Biochemist: What is the target, and where does the binder sit?

Structural biologist: It is a glyoxalase family protein from Cereibacter, possibly just one domain. An antibody Fv is modeled against a largely helical site with both charged and small nonpolar side chains.

Biochemist: These are the sequences, numbered sequentially along each chain rather than by an antibody scheme.

Target: MIDQCSLHVTDLERSRCFYDAALGRLGIPTGRAARSGVHWVGDGVEAFSINEIRSGRNARQVREAHLAFVARSRPAVDAFHAAALRAGGRNDREPGLRPEYHPNYYAALVLDPDGHRIEAVCHTPD

Starting Fv: VH: QVQLQESGPGLVAPSQSLSITCTVSGFSPRNYVDNWVRQPPGKGLEWLGMIGRFGNTGYNSALKSRLSISKDNSKSQVFLKMNSLHTDDTARYYCAREIDLIMDYWGQGTTVTVSS VL: DIVLTQSPASLSASVGETVTITCRASGNVKDLLAWYQQKQGKSPQLLVYYADELADGVPSRFSGSGSGTQYSLKINSLQPDDFGSYYCQHASLPLTFGGGTKLEIK

In silico complex, binder last:
Amino acid sequence: MIDQCSLHVTDLERSRCFYDAALGRLGIPTGRAARSGVHWVGDGVEAFSINEIRSGRNARQVREAHLAFVARSRPAVDAFHAAALRAGGRNDREPGLRPEYHPNYYAALVLDPDGHRIEAVCHTPD
Amino acid sequence: QVQLQESGPGLVAPSQSLSITCTVSGFSPRNYVDNWVRQPPGKGLEWLGMIGRFGNTGYNSALKSRLSISKDNSKSQVFLKMNSLHTDDTARYYCAREIDLIMDYWGQGTTVTVSS
Amino acid sequence: DIVLTQSPASLSASVGETVTITCRASGNVKDLLAWYQQKQGKSPQLLVYYADELADGVPSRFSGSGSGTQYSLKINSLQPDDFGSYYCQHASLPLTFGGGTKLEIK
Repeated sequence: MIDQCSLHVTDLERSRCFYDAALGRLGIPTGRAARSGVHWVGDGVEAFSINEIRSGRNARQVREAHLAFVARSRPAVDAFHAAALRAGGRNDREPGLRPEYHPNYYAALVLDPDGHRIEAVCHTPD
Repeated sequence: QVQLQESGPGLVAPSQSLSITCTVSGFSPRNYVDNWVRQPPGKGLEWLGMIGRFGNTGYNSALKSRLSISKDNSKSQVFLKMNSLHTDDTARYYCAREIDLIMDYWGQGTTVTVSS
Repeated sequence: DIVLTQSPASLSASVGETVTITCRASGNVKDLLAWYQQKQGKSPQLLVYYADELADGVPSRFSGSGSGTQYSLKINSLQPDDFGSYYCQHASLPLTFGGGTKLEIK
């Protein structure tokens, strides 16, 4: 379906720390440095990455994105949110049910250091 | 190997400010979250605040207006400042390392007495 | 802010007994609960994290359990070294501690 997803960030080390902390609670291994960014592996594929936009005086503002990651349990959603807030994220929506999507949709949302909206969602019952 | 040590003034007058330094070894505050916790004599533990790896802070809601936490990664030091002291601020003050949402190592604490 | 209510506030028990200390939250603490032991005049020490995981070096006679708003610390076969105060703590910001439970050995 999706081969790759990449986000632009303004400070690579800061954002790597954020994503390692938050995605680690979802069972995603620590990201690997590559030529131009940091990559995380999901299901044996490097499907998510961050790349530093040039941060000089001419750098463009990073545009917001919304990306949701799968969590295997509701406690993992809760831990994702707590870890993200430690690692420089901001609260967007506390962990909880969203039955307007379906009865077991349990999710949390945070803003990453650049304002990207990052969600963790669990679809299975408690 | 992992060690935290608090250093503070001991005795401070009311209305003055408190400054405590947590010096750490066996790890870098660049890589961990650091927390401050106090314990008044004969009472329970009270969380004061934390500082994350990149300087983001969170504070106890009731004390937020009086607290400031900072750090110097190059010196392996974390700092607590509290303004406008009251006698009720008399306590043992601890710093603690946090990893994976848990406080796994604590300093021995330093006692601060707020008295005329 | 979440309030953690520990019960009982104090407890006397004999060596060899089994005791249980409870921690009730005023709201959803999302199973991110830790337990600490503090012996007289010492710093707190981590016993349990994530509600039911034992910290390294903690004897297996200690166990944590619970979910949602209700959590427990159980100590089997009390030893003389187990007396002191016990605190629960949740990991969501702002962090809070329970009021403590003082365990006295008869």

What kind of evidence do we have?

Structural biologist: The structures and binding effects are all computed, and none has been checked experimentally.

Biochemist: How does the first candidate, light-chain S92A in CDR-L3, fare?

Structural biologist: It ranks higher than the start and becomes the current lead. Serine grazes target Arg86, while alanine grazes both Arg86 and Ala82. Light-chain Lys30 also shifts from target Asp78 and Pro95 to Pro75. These contacts don't clearly explain the gain.

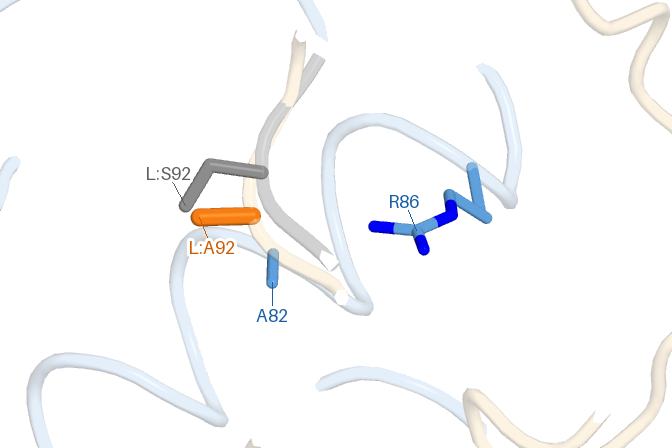
Light-chain S92A, with the old side chain gray, the new one orange, and target Ala82 and Arg86 blue. In every panel, a dashed line is a polar contact in that particular model; the text counts only contacts that most of the models share.

Biochemist: What about heavy-chain V33T in CDR-H1?

Structural biologist: Predicted affinity falls sharply. Valine rests against target Arg86, but with threonine the complex cannot be placed reliably. Swapping a methyl for a hydroxyl may disturb that packing in this background.

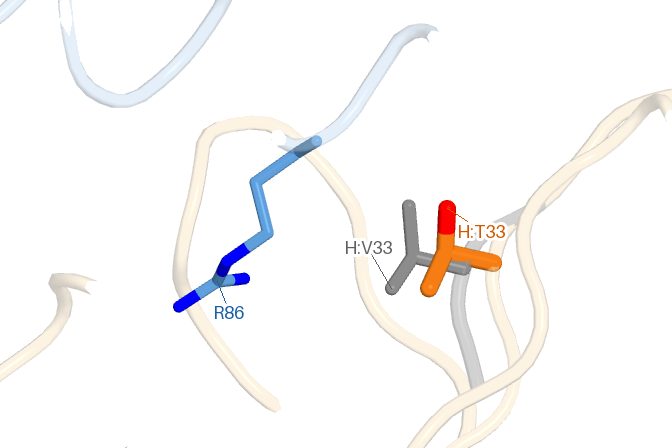
Heavy-chain V33T beside target Arg86.

Biochemist: And heavy-chain N31V, in the same loop?

Structural biologist: It outperforms the current lead in silico and is kept. Asparagine has no stable contact, whereas valine lies against target Cys17, Asp20 and Ala21, suggesting that this helix face suits a small hydrophobic group. Heavy-chain Arg30 gains a salt bridge to target Glu13, though it also meets the like-charged Arg16. Heavy-chain Asn56 loses its hydrogen bond to target Leu85, and the light-chain contacts with target Pro75 disappear.

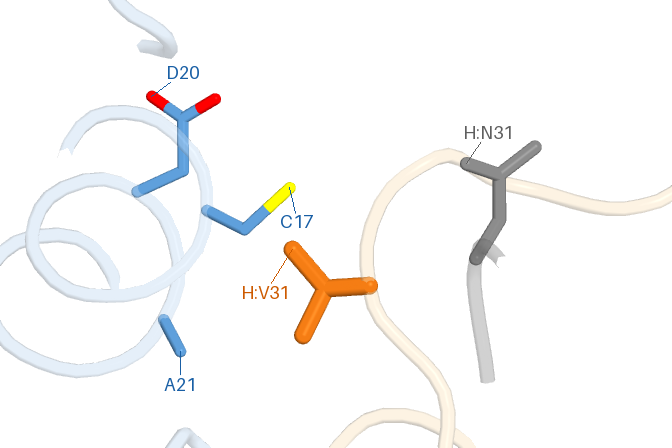
Heavy-chain N31V with target Cys17, Asp20 and Ala21, the old binder overlaid on the new pose.

Biochemist: What does light-chain L93F do in CDR-L3?

Structural biologist: It ranks lower. Leucine contacts target Arg86, while phenylalanine leans on Leu85 instead, and heavy-chain Asp100 loses its salt bridge to target Arg25. The ring may fit poorly beside Arg86.

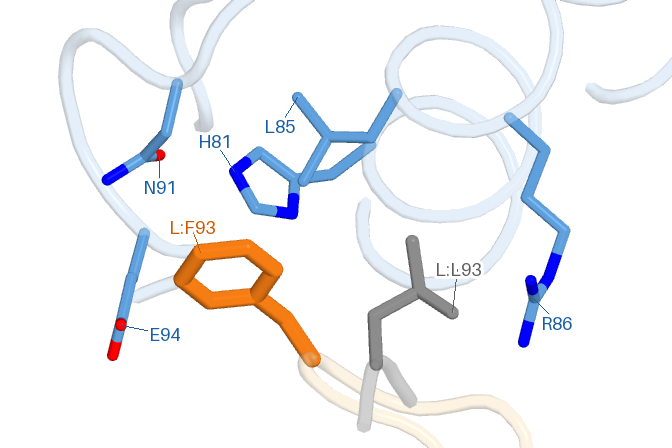
Light-chain L93F with target His81, Leu85, Arg86, Asn91 and Glu94.

Biochemist: How about heavy-chain F54H in CDR-H2?

Structural biologist: It underperforms badly in silico. Both rings touch target Glu13, Arg14 and Cys17, but the smaller, more polar histidine probably covers that patch less well. Heavy-chain Arg30 and Arg53 also lose salt bridges to target Asp20 and Glu13, respectively, and heavy-chain Leu101 comes off target Arg86.

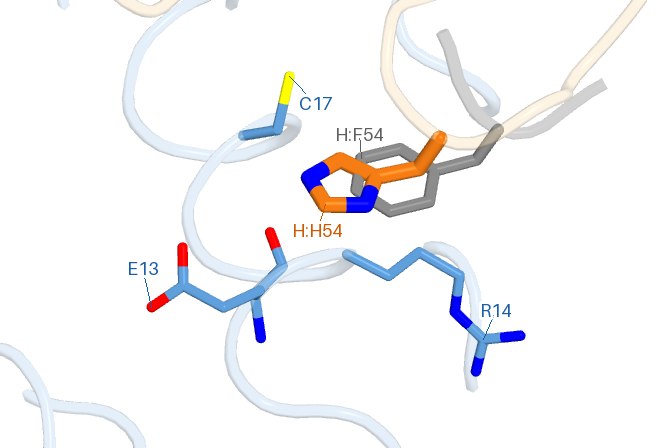
Heavy-chain F54H with target Glu13, Arg14 and Cys17.

Biochemist: What happens with heavy-chain E98Y in CDR-H3?

Structural biologist: It ranks far lower. Glutamate lies against target Arg86 and forms a salt bridge with it, while tyrosine yields no dependable pose. The lost charge, the added bulk or both could be responsible.

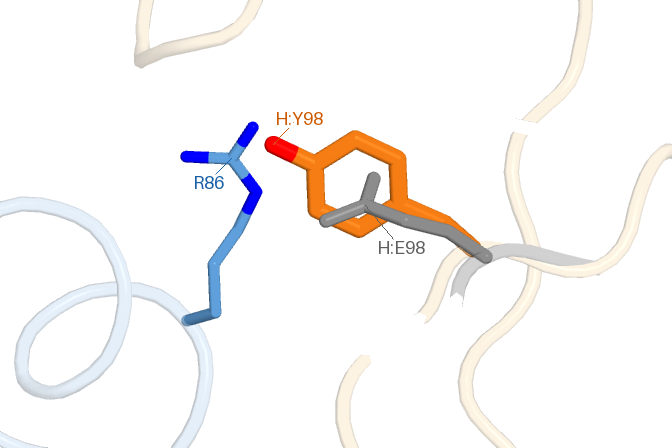
Heavy-chain E98Y overlaid on the earlier pose, with target Arg86.

Biochemist: And light-chain L93I?

Structural biologist: Predicted affinity falls steeply. Like phenylalanine, isoleucine trades target Arg86 for Leu85. It matches leucine in size but branches nearer the backbone, so shape seems to matter beyond hydrophobicity.

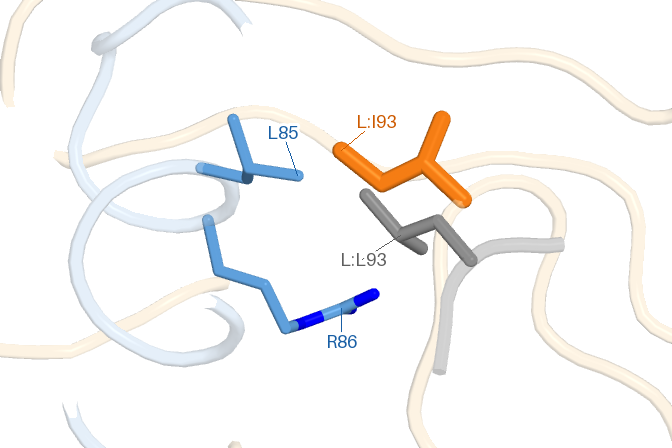
Light-chain L93I with target Leu85 and Arg86.

Biochemist: Where does light-chain L32N, in CDR-L1, land?

Structural biologist: Far lower in the ranking. Leucine covers target Ala79, and with asparagine the binding arrangement is uncertain. A polar amide is plausibly a poor partner for alanine's methyl group.

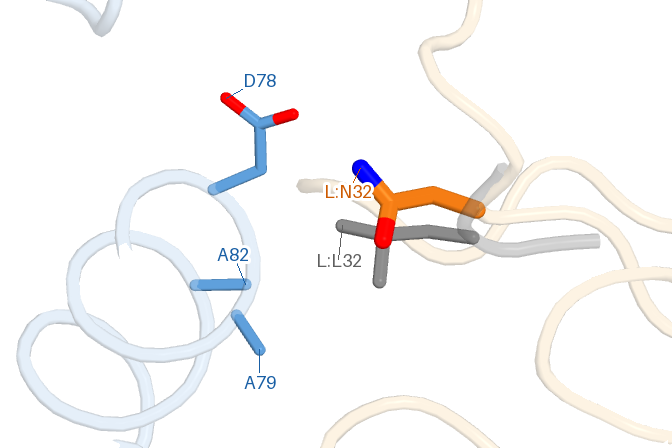
Light-chain L32N overlaid on the earlier pose, with target Asp78, Ala79 and Ala82.

Biochemist: What about light-chain A91L in CDR-L3?

Structural biologist: Predicted affinity rises, making this the current lead. Both residues hydrogen-bond to target Arg86 through their backbone. Light-chain Leu32 gains contact with target Asp78, while heavy-chain Arg30 loses its packing against target Arg16 and its salt bridge to Asp20. Heavy-chain Glu98 stops packing against target Arg86 but keeps the salt bridge. Leucine adds no target contact itself, so it may help indirectly by settling nearby loops.

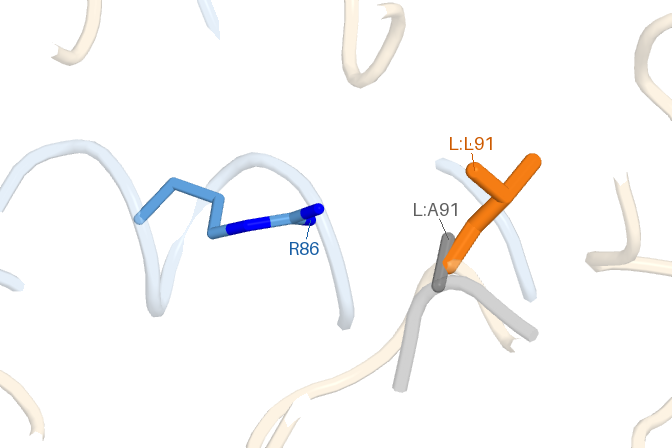
Light-chain A91L beside target Arg86.

Biochemist: How does heavy-chain V33T behave in this background?

Structural biologist: It ranks about level with the current lead, so valine stays. Threonine only brushes target Arg86, where valine packs against it. The earlier penalty apparently depends on context, though heavy-chain N31V and light-chain A91L have both arrived since, so neither can be singled out.

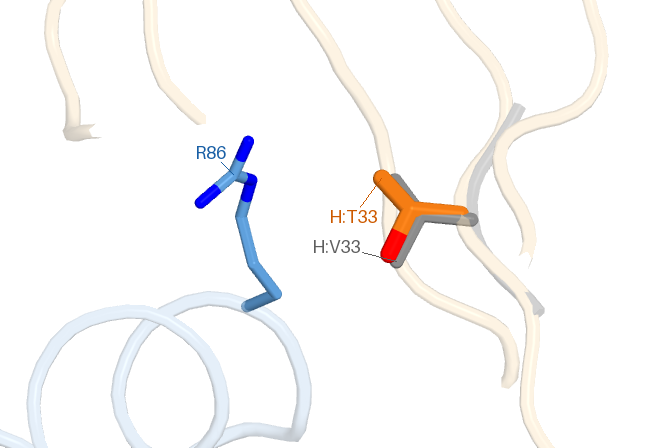
Heavy-chain V33T with target Arg86.

Biochemist: And heavy-chain D100N in CDR-H3?

Structural biologist: Predicted affinity is essentially unchanged, and the mutation is not kept. Asparagine loses the salt bridge to target Arg25 but still lies against it. The charge pair may contribute little, as often happens near solvent.

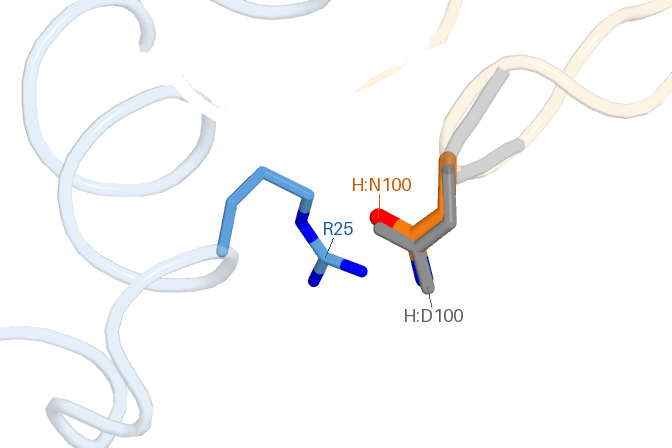
Heavy-chain D100N beside target Arg25.

Biochemist: What does heavy-chain G58N do in CDR-H2?

Structural biologist: The ranking hardly moves, and glycine stays. Neither residue engages the target consistently, and a renewed contact between heavy-chain Arg30 and target Arg16 brings no evident benefit.

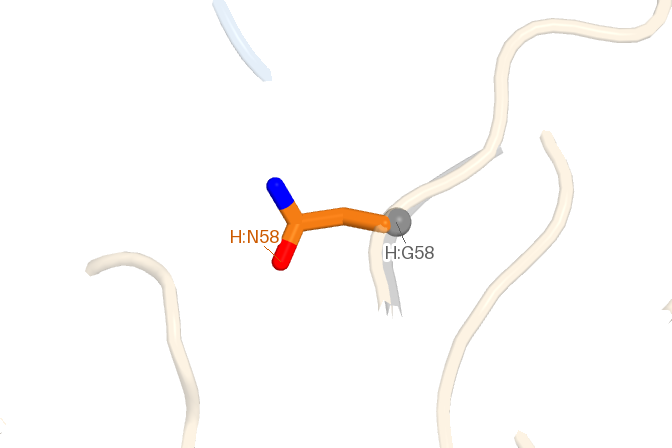
Heavy-chain G58N, with no target residue close enough to draw.

Biochemist: How does light-chain L93Y fare?

Structural biologist: It underperforms by a wide margin in silico. Leucine now contacts target Leu85 and Arg86, whereas tyrosine merely skims Arg86. Heavy-chain Arg53 leaves target Cys17, and heavy-chain Asp100 leaves target Arg25. New packing of heavy-chain Arg30 on target Arg16 and light-chain Tyr50 on target Arg25 does not compensate. All three replacements here reduce contact with Arg86, a plausible common cause.

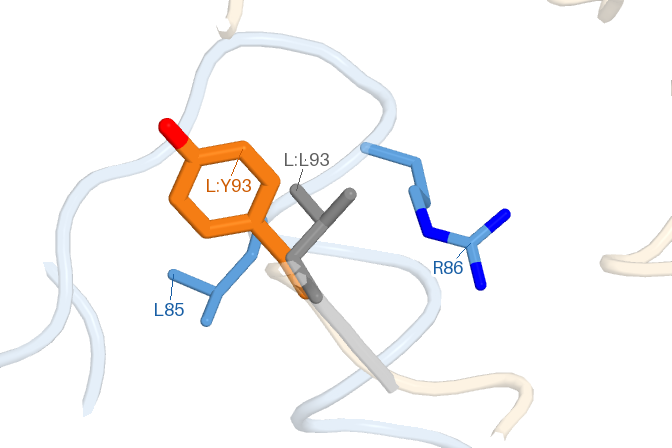
Light-chain L93Y with target Leu85 and Arg86.

Biochemist: What about heavy-chain D100F?

Structural biologist: This candidate ranks lower. Phenylalanine touches target Ala21 as well as Arg25, but gives up the salt bridge. Since asparagine loses that bridge without penalty, the ring's bulk or hydrophobicity is the likelier problem.

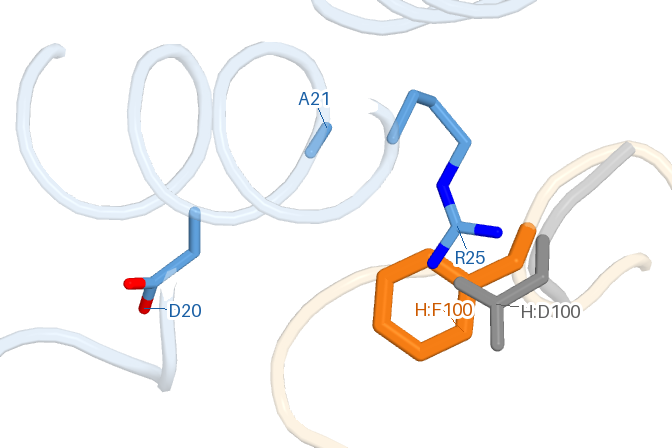
Heavy-chain D100F with target Asp20, Ala21 and Arg25.

Biochemist: And heavy-chain N56R in CDR-H2?

Structural biologist: Predicted affinity falls. Asparagine hydrogen-bonds to the backbone of target Arg86, while arginine bonds instead to the backbones of Leu85, Gly88 and Gly89. Both rest on Gly88. Heavy-chain Arg53 also loses target Cys17. The new bonds may not repay those losses and the cost of ordering a long side chain.

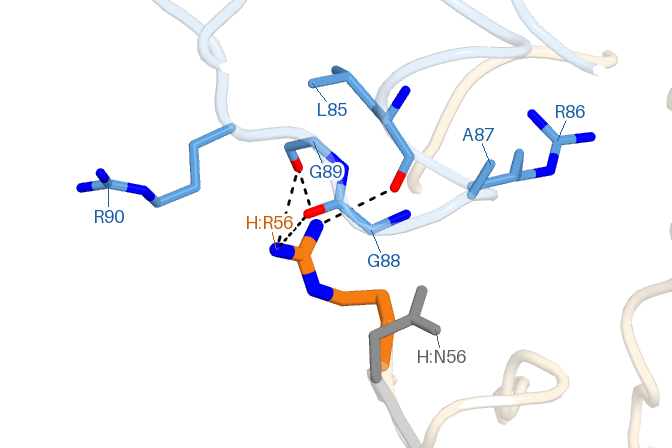
Heavy-chain N56R with target Leu85, Arg86, Ala87, Gly88, Gly89 and Arg90.

Biochemist: Which design comes out best overall?

Structural biologist: The one carrying heavy-chain N31V with light-chain S92A and A91L. It ranks far higher than the start, and its interface is predicted with confidence.

Final Fv: VH: QVQLQESGPGLVAPSQSLSITCTVSGFSPRVYVDNWVRQPPGKGLEWLGMIGRFGNTGYNSALKSRLSISKDNSKSQVFLKMNSLHTDDTARYYCAREIDLIMDYWGQGTTVTVSS VL: DIVLTQSPASLSASVGETVTITCRASGNVKDLLAWYQQKQGKSPQLLVYYADELADGVPSRFSGSGSGTQYSLKINSLQPDDFGSYYCQHLALPLTFGGGTKLEIK

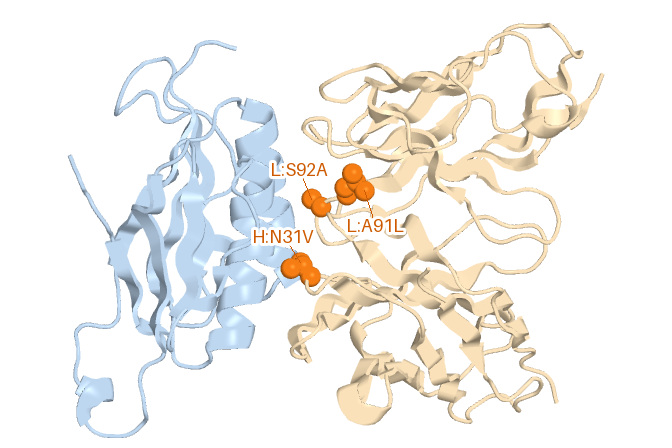
The final complex, with the target pale blue, the binder pale orange and the changed side chains as orange spheres.

Biochemist: So what does this target want from a binder?

Structural biologist: The predictions favor surrounding target Arg86. Heavy-chain Glu98 supplies the countercharge, heavy-chain Asn56 and the backbone of light-chain Leu91 supply hydrogen bonds, and heavy-chain Val33 and Leu101 join light-chain Leu93 in aliphatic packing. Alongside, alanine is preferred to serine at light-chain 92.

They also favor nonpolar cover for the helices: heavy-chain Val31 and Phe54 around target Cys17, and light-chain Leu32 over target Ala79. Heavy-chain Arg30 and Arg53 pair with target Glu13, while either aspartate or asparagine suits heavy-chain 100, facing target Arg25.

They argue against more polar replacements at heavy-chain 54 and light-chain 32, aromatic rings at heavy-chain 98 and 100, and arginine at heavy-chain 56. At light-chain 93, they disfavor both aromatic rings and the seemingly conservative isoleucine.